Student: The target is a DUF2478 domain-containing protein from Methylobacteriaceae: MATPILALTGASNPTIQSLLLTSARRWNHAGRRIVGVVEVPSSDGIGHRLKDLATGAQYAIYQELGSGSEACRLCGSGIIEACESLCRQIAAGCDLVVISKFGKLEAARSGLIAAFSAAIVAEKPIVTAVAPSFVEAWQCFAGPLSSFSAPEEAAIEAWRSMREAKDYKI

The starting design is a 66-residue minibinder: DPAYRAGARQIRELVAMLANPPKDKRAFEAQVRRTSAAIERMKDPGDRRRIRDKLRFLVFTLEPQN

A model of the two together, with the target as the first chain:
């Protein structure tokens, strides 16, 4: 039985984020209303940005880079803005939500955590990633509603197909 | 299923707290208790699970850190 949340783990974050992006594009091309955020590299090679999958907006996010670059710390508000926009989009309606990851901020009840709650309350399927250090926190947060998968296109499509069949019966 | 409708109403009140957090955490705690009470009155196990799952996520998101 397909769980409402699919959690990708077992590969590097850039690999997982690339797969999330390509999957969302494929689903969107097939006519599904996909909302969400994924991490993309900044054009300057320093840090990461969140890209909103529906609007294309990009938000700089905080990332510590070795010796504590001051420029990276100025990006803290971007996650808040991205999450607020995503929550509004989920409430407006969608077929599937992509949330870039559950990591340090989410385990501390910040970052993108409100988007997870918005999607669950709206009964929308979620695809996300769980950072290796936060698997235990993830199990406490979402364990009964989630399953782990390696970041493979076939596994994601199998889960999506089973979710669609189940949604007709709900 | 008046218990399910009550539970769904209580969930909507908790969702409103995402945007407008209460000044007093007692309001949050009272809302959680009301939702839990509604869940216990529901006859259908599917209805109980549906509301319980939503409550679990909202509590994790809204519970004050001390």
């Amino acid at each position: 039985m397909a769980t409402p949340i699919l959690a990708l783990t077992g590969a590097s974050n850039p690999t997982i984020q690339s797969l999330l992006l390509t999957s969302a594009r494929r689903w969107n091309h097939a006519g599904r209303r996909i909302v969400g955020v994924v991490e993309v590299p900044s054009s300057d090679g320093i840090g990461h940005r969140l890209k909103d999958l529906a609007t294309g907006a990009q938000y700089a996010i905080y990332q510590e880079l070795g010796s504590g670059s001051e420029a990276c710390r100025l990006c803290g508000s971007g996650i808040i803005e991205a999450c607020e926009s995503l929550c509004r989009q989920i409430a407006a309606g969608c077929d599937l939500v992509v949330i870039s990851k559950f990591g340090k901020l989410e385990a501390a009840r910040s970052g993108l955590i409100a988007a997870f709650s918005a999607a669950i309350v709206a009964e929308k399927p979620i695809v996300t990633a769980v950072a290796p250090s936060f698997v235990e926190a993830w199990q406490c947060f979402a364990g009964p509603l989630s399953s782990f998968s390696a970041p493979e296109e076939a596994a994601i499509e199998a889960w999506r197909s089973m979710r669609e069949a189940k949604d007709y019966k709900i | 299923d008046p218990a399910y409708r009550a539970g769904a109403r209580q969930i909507r009140e908790l969702v409103a707290m995402l945007a407008n957090p209460p000044k007093d955490k007692r309001a949050f705690e009272a809302q959680v208790r009301r939702t839990s009470a509604a869940i216990e009155r529901m006859k259908d196990p599917g209805d109980r699970r549906r509301i319980r799952d939503k409550l679990r996520f909202l509590v994790f998101t809204l519970e004050p850190q001390n």

How does it sit on the target?

Tutor: Every structure and change in binding here is computed, not measured. The binder leans mainly on its third helix. Its F57 nestles among target I5, F116, S117, I120, F141, A142 and L145, and its F60 lies against R109, I113 and F141. Binder R50 and K54 form salt bridges with target E123, as binder E63 does with R109. The binder's R56 hydrogen-bonds to the target backbone at C140 and F141, while its V15 and L58 cover V121.

Student: With that as the baseline, will F57Y and L58Q let the binder engage the target more strongly?

Tutor: No, less strongly, by prediction. Both original side chains meet nonpolar surface, so adding polar groups may make burial costly. The variant has no reliable pose to confirm this.

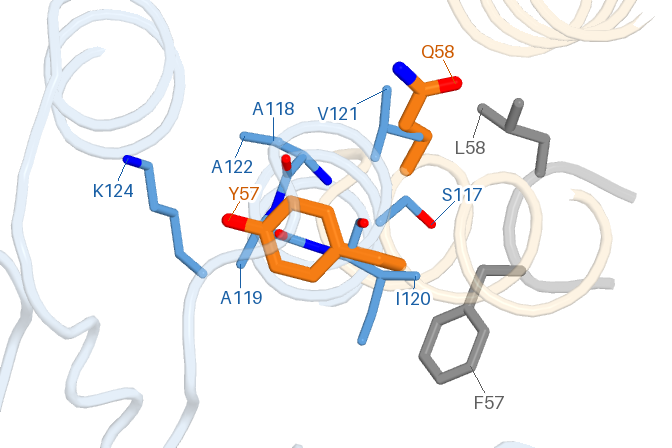
Binder edits F57Y and L58Q near target S117, I120 and V121, with old side chains gray, new ones orange and target residues blue. Throughout, dashed lines are the polar contacts of just the one model drawn; the text goes by what most predictions agree on, which may be fewer bonds.

Student: Would a variant with K54Y and E63W bind less well than the baseline?

Tutor: Yes, it is predicted to. The edits remove the charges that pair with target E123 and R109. That is a plausible cost, but the new placement is uncertain and neither edit can be singled out.

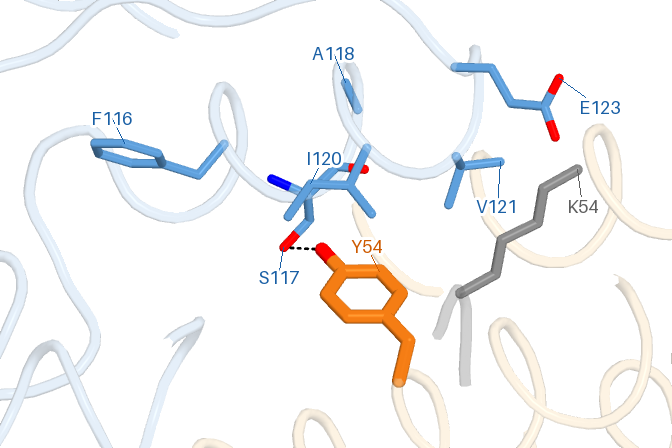
K54Y near target I120, V121 and E123.

Student: Where does F60R stand relative to the baseline?

Tutor: Ahead in predicted binding, so it becomes the baseline. The ring's packing on target R109, I113 and F141 gives way to a hydrogen bond from arginine to the C140 backbone. The binder shifts, bringing its first-helix I11, V15 and L18 onto target V121, A118 and A114 respectively, while its R56 and F57 lose some contacts. The benefit may come from this whole rearrangement.

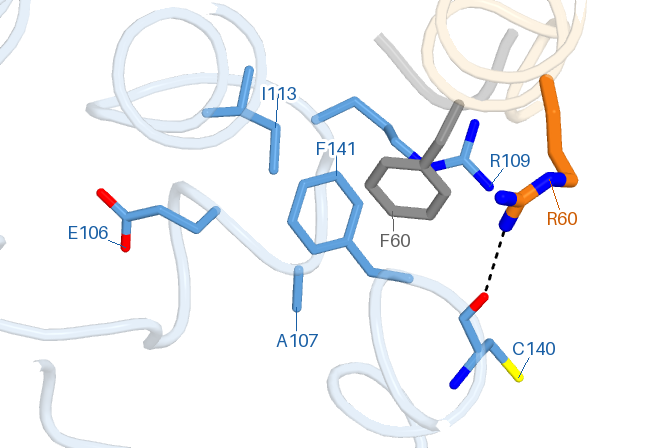
F60R near target R109, C140 and F141.

Student: Will K54F with L62M strengthen binding?

Tutor: No, the modelled binding is far weaker, with no dependable pose. Binder K54 bonds to target E123 and the V121 backbone, which a phenylalanine side chain cannot do. Binder L62 has no steady contact, so K54F is the likelier cause, though unproven.

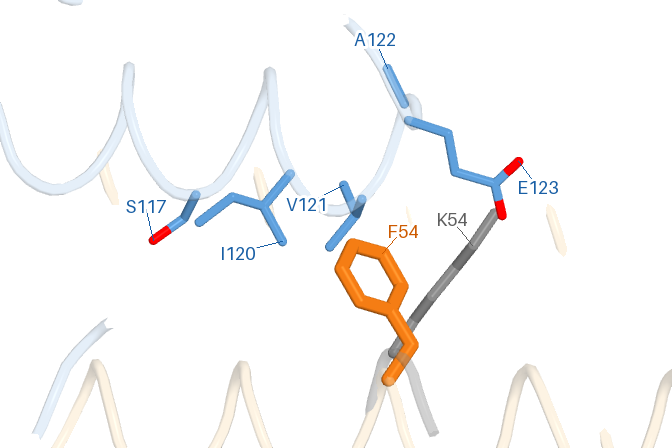
K54F near target V121 and E123.

Student: Would R41G with Q65R weaken it?

Tutor: Yes, according to the prediction. Binder Q65 rests on target R109, whereas arginine makes no lasting contact, perhaps because like charges repel. Binder A19 also leaves target E84. Position 41 is off the interface either way, though glycine could loosen the binder's second helix.

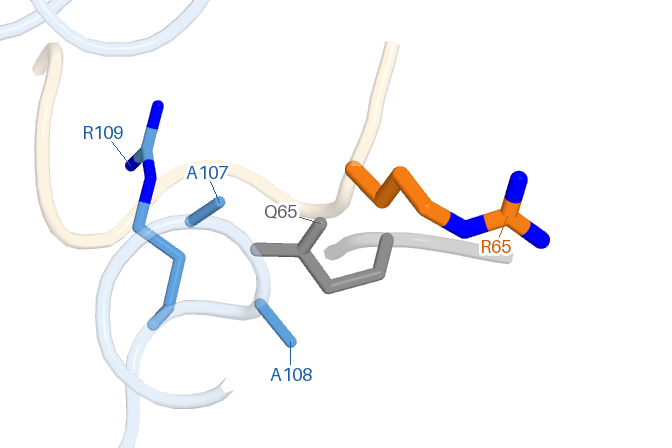
Q65R near target A107, A108 and R109.

Student: Where does the next step, L18Y with Q65M, place the binder?

Tutor: Behind the baseline in computed binding. Binder L18 fits against target A114, where tyrosine may be too bulky, and methionine replaces a polar neighbour of target R109. Without a settled pose, both explanations are tentative.

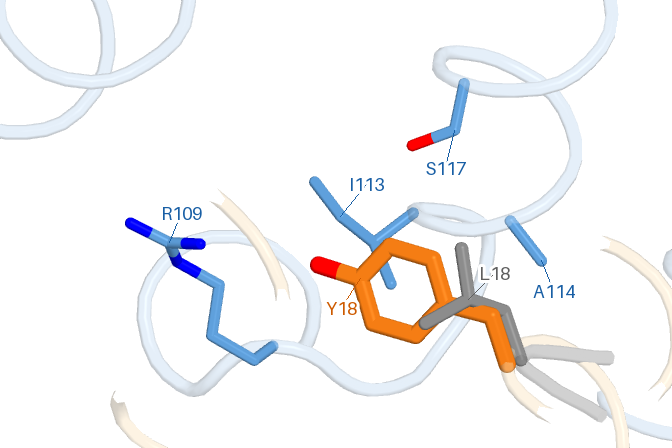
L18Y near target I113, A114 and S117.

Student: Will A19N and L58V give a stronger hold?

Tutor: No, a weaker one is expected. Binder A19 touches target E84, and binder L58 covers V121. Asparagine may crowd the first site and valine fall short of the second, but the variant cannot be placed with confidence.

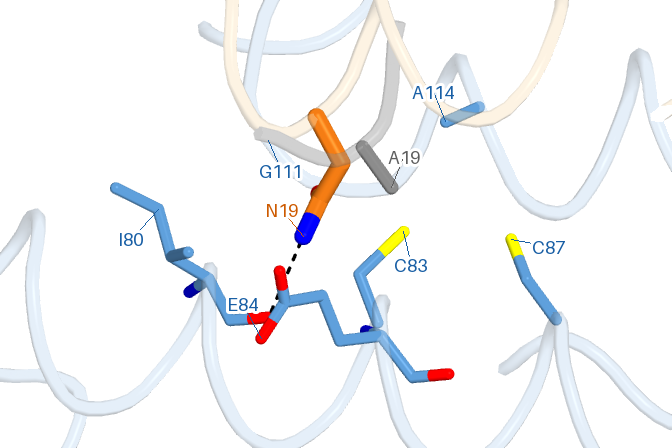
A19N near target C83, E84 and C87.

Student: Would the variant with F57L and T61Q bind less well?

Tutor: Yes, less well in the model. Leucine keeps the ring's contacts with target S117 and I120 but misses F141. Glutamine reaches F141, yet lacks the backbone hydrogen bond linking binder T61 to target R109. Binder R60 also loses its bond to C140, so the cost may be shared.

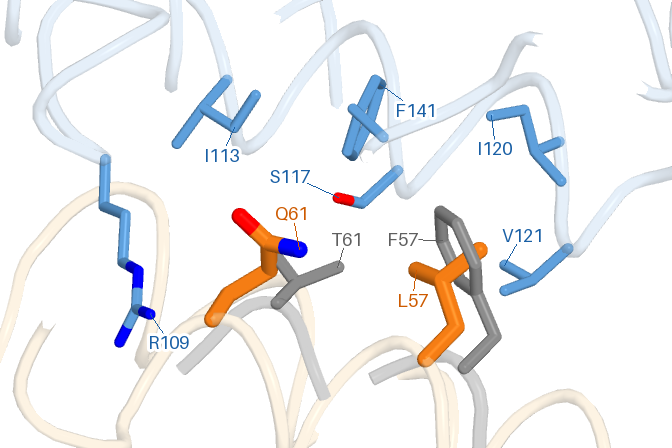
F57L and T61Q near target R109, S117, I120 and F141.

Student: Where does F57V alone stand?

Tutor: Behind the baseline, by prediction. Like phenylalanine, valine touches target S117, I120 and F141. The binder's first helix adjusts: V15 moves from target A118 to V121, L18 gains S117 and A118, and A19 leaves E84. The smaller side chain may fill the site less well in this pose, though the contacts do not settle it.

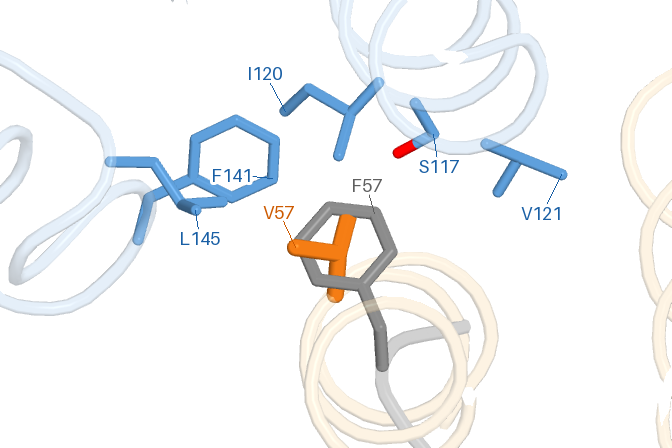
F57V near target S117, I120, F141 and L145.

Student: Will F57V engage more strongly alongside R50G?

Tutor: No, predicted binding falls sharply, and no clear pose emerges. Since this looks worse than F57V alone, R50G probably adds harm. It removes a salt bridge to target E123 and puts flexible glycine in the main binding helix.

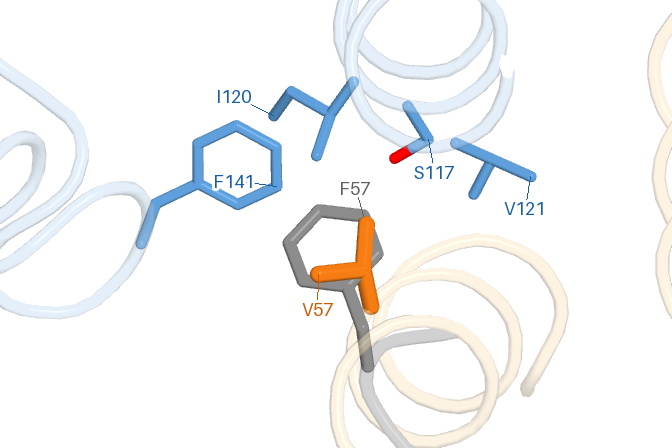
F57V near target S117, I120, V121 and F141.

Student: Would L18T with F57T bind less well than the baseline?

Tutor: Yes, far less well, the prediction says. Binder L18 meets target A114, and binder F57 meets S117, I120 and F141. Small, polar threonines probably suit these largely nonpolar patches poorly, although their own contacts are unresolved.

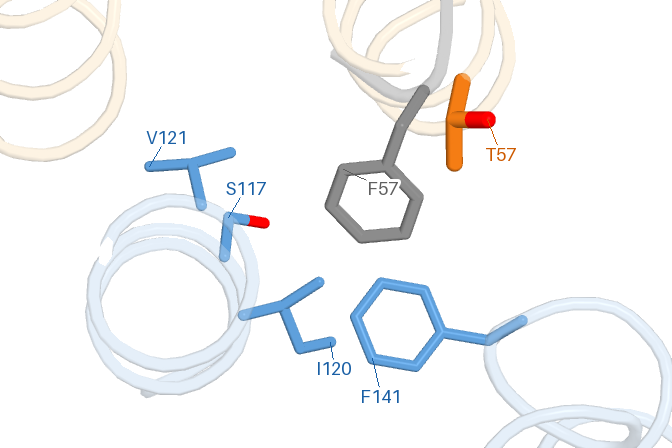
F57T near target S117, I120 and F141.

Student: How does R49Q with R60F compare?

Tutor: It is ahead in modelled binding, and both edits carry forward. The restored ring trades the bond to target C140 for packing on R109, I113 and F141. The pose shifts: binder D53 regains target L145 and binder R56 bonds to the F141 backbone again, while binder L18 and A19 lose their contacts. Only R49Q now separates this design from the start, which suggests it helps. The contacts do not show why, as neither side chain at 49 steadily touches the target.

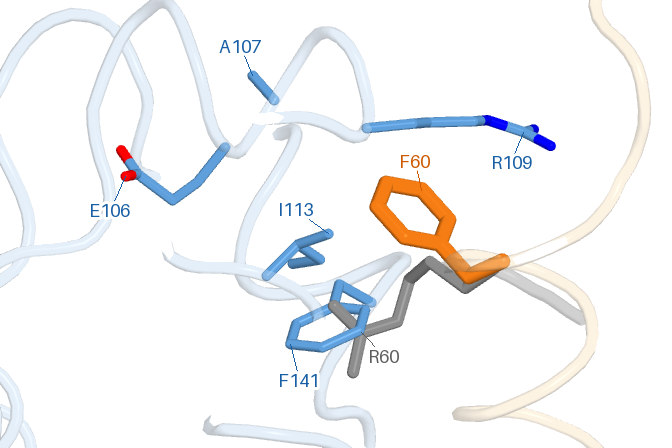
R60F near target R109, I113 and F141.

Student: Will R41A tighten binding?

Tutor: No, it is predicted to be far weaker, with no trustworthy pose. Binder R41 has no regular target partner, so the interface offers no explanation. It may support the binder's fold or charge balance.

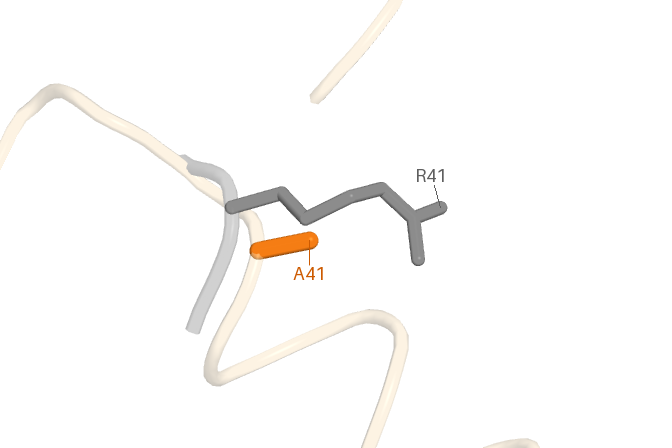
R41A, with no target residue close enough to be drawn.

Student: Would the Q65W variant bind less well?

Tutor: Yes, by a large computed margin. Glutamine lies against target R109, while tryptophan finds no stable contact. A bulky ring may be ill suited to this binder loop, though that hardly accounts for the size of the drop.

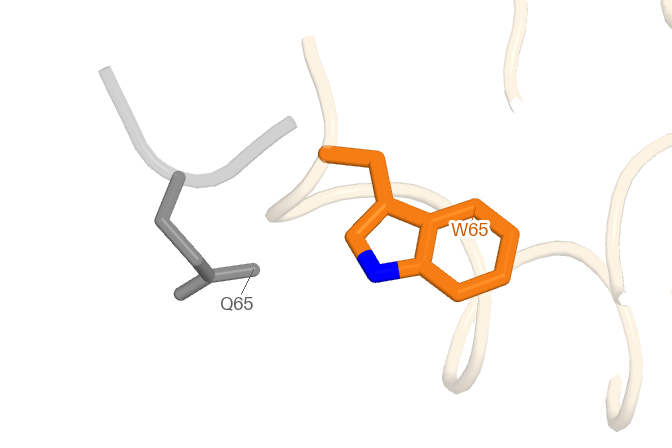
Q65W, with no target residue near enough to be shown.

Student: Where does the variant with R56F and F60Y stand?

Tutor: Behind in predicted binding. Tyrosine keeps the packing on target R109, I113 and F141, but phenylalanine at 56 cannot replace arginine's hydrogen bonds to the C140 and F141 backbone. That loss may matter most, though binder I11, D53 and F57 also shed contacts as L18 gains some.

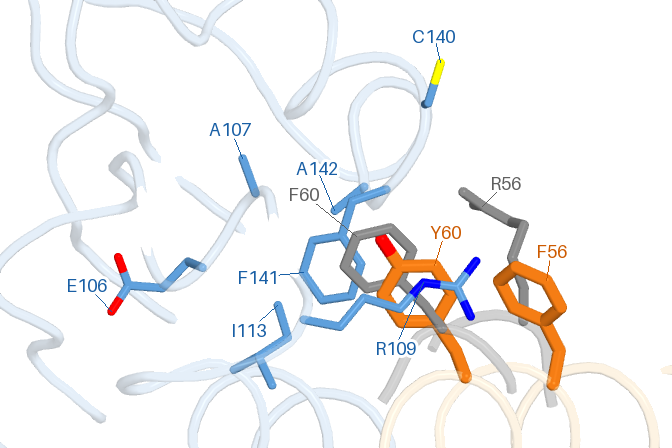
R56F and F60Y near target R109, I113, C140 and F141.

Student: Will F57V let the present baseline engage more strongly?

Tutor: Yes, far more strongly in the prediction, so it is kept. Valine touches less of the target than the ring does, but retains S117, I120, F141 and the backbone hydrogen bond to S117. Binder L18 gains target A118. The same edit is unfavorable when the binder has R49 and R60, so context matters. Perhaps with F60 anchoring the helix, a smaller neighbour lets it settle more comfortably.

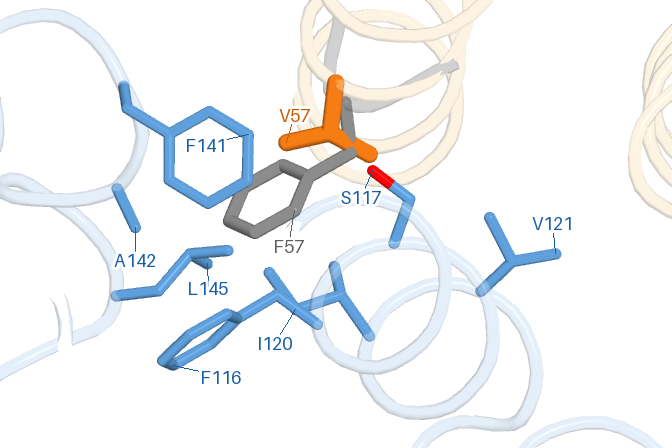
F57V near target F116, S117, I120 and F141.

Student: Would V15I with K54V bind less well?

Tutor: Yes, much weaker binding is expected. Isoleucine keeps position 15 on target V121. Valine at 54, however, only grazes V121, losing lysine's hydrogen bond there and its salt bridge to target E123. Binder R56 and V57 lose hydrogen bonds too. Valine is probably too short for position 54.

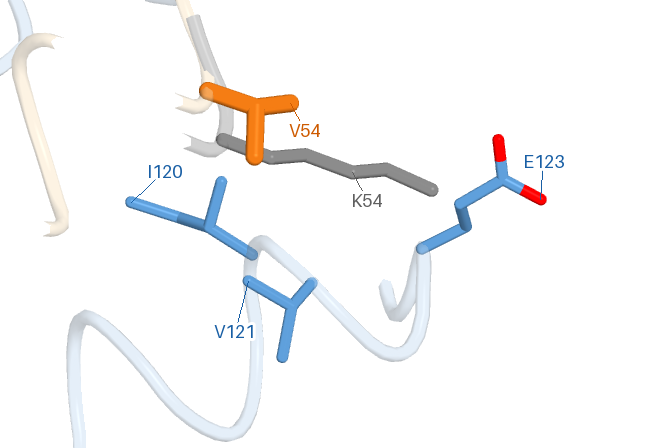
K54V near target I120, V121 and E123.

Student: Where do I51Y and K54Y leave the binder?

Tutor: Ahead in predicted binding, and both enter the baseline. Binder Y54 gives up lysine's salt bridge and its bond to the V121 backbone, but hydrogen-bonds to target E123 and extends the packing on V121 and E123 to I120. A ring with a polar tip seems to suit this mixed surface. Binder Y51, like I51, makes no persistent contact, yet may contribute. K54Y is never tested alone, and its earlier setback involves E63W and a different baseline.

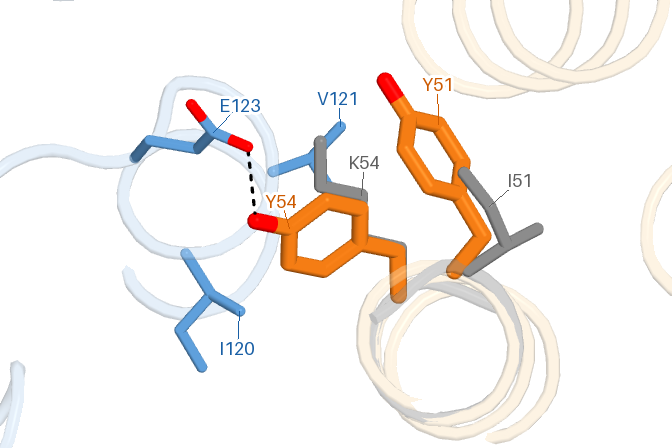
I51Y and K54Y, with target I120, V121 and E123.

Student: Which design is best overall?

Tutor: This one, which differs from the start by R49Q, I51Y, K54Y and F57V. It is predicted to bind far better, with a confidently modelled interface: DPAYRAGARQIRELVAMLANPPKDKRAFEAQVRRTSAAIERMKDPGDRQRYRDYLRVLVFTLEPQN

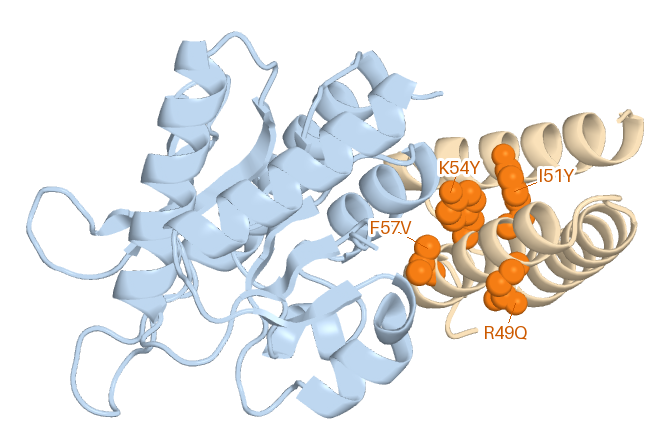
The whole final complex, with the target pale blue, the binder pale orange and side chains that differ from the start as orange spheres.

Student: What does this target want from a binder?

Tutor: The predictions favor a helix with a nonpolar centre and polar flanks. In the centre, binder F60 covers target R109, I113 and F141, with compact V57 on S117, I120 and F141. Valine is favored there only in the design carrying Q49 and F60. Binder V15 and L58 cover target V121, binder L18 meets A114 and A118, and binder T61 hydrogen-bonds to S117.

On the flanks, they favor binder R50 and a long, hydrogen-bonding side chain at 54 facing target E123, binder R56 for the F141 backbone, and binder E63 opposite R109. They also favor keeping binder R41 and Q65, for less evident reasons. They disfavor variants that put polar groups at 57 and 58, glycine in the helices, or purely nonpolar side chains at 54 or 56, although that evidence comes from paired edits.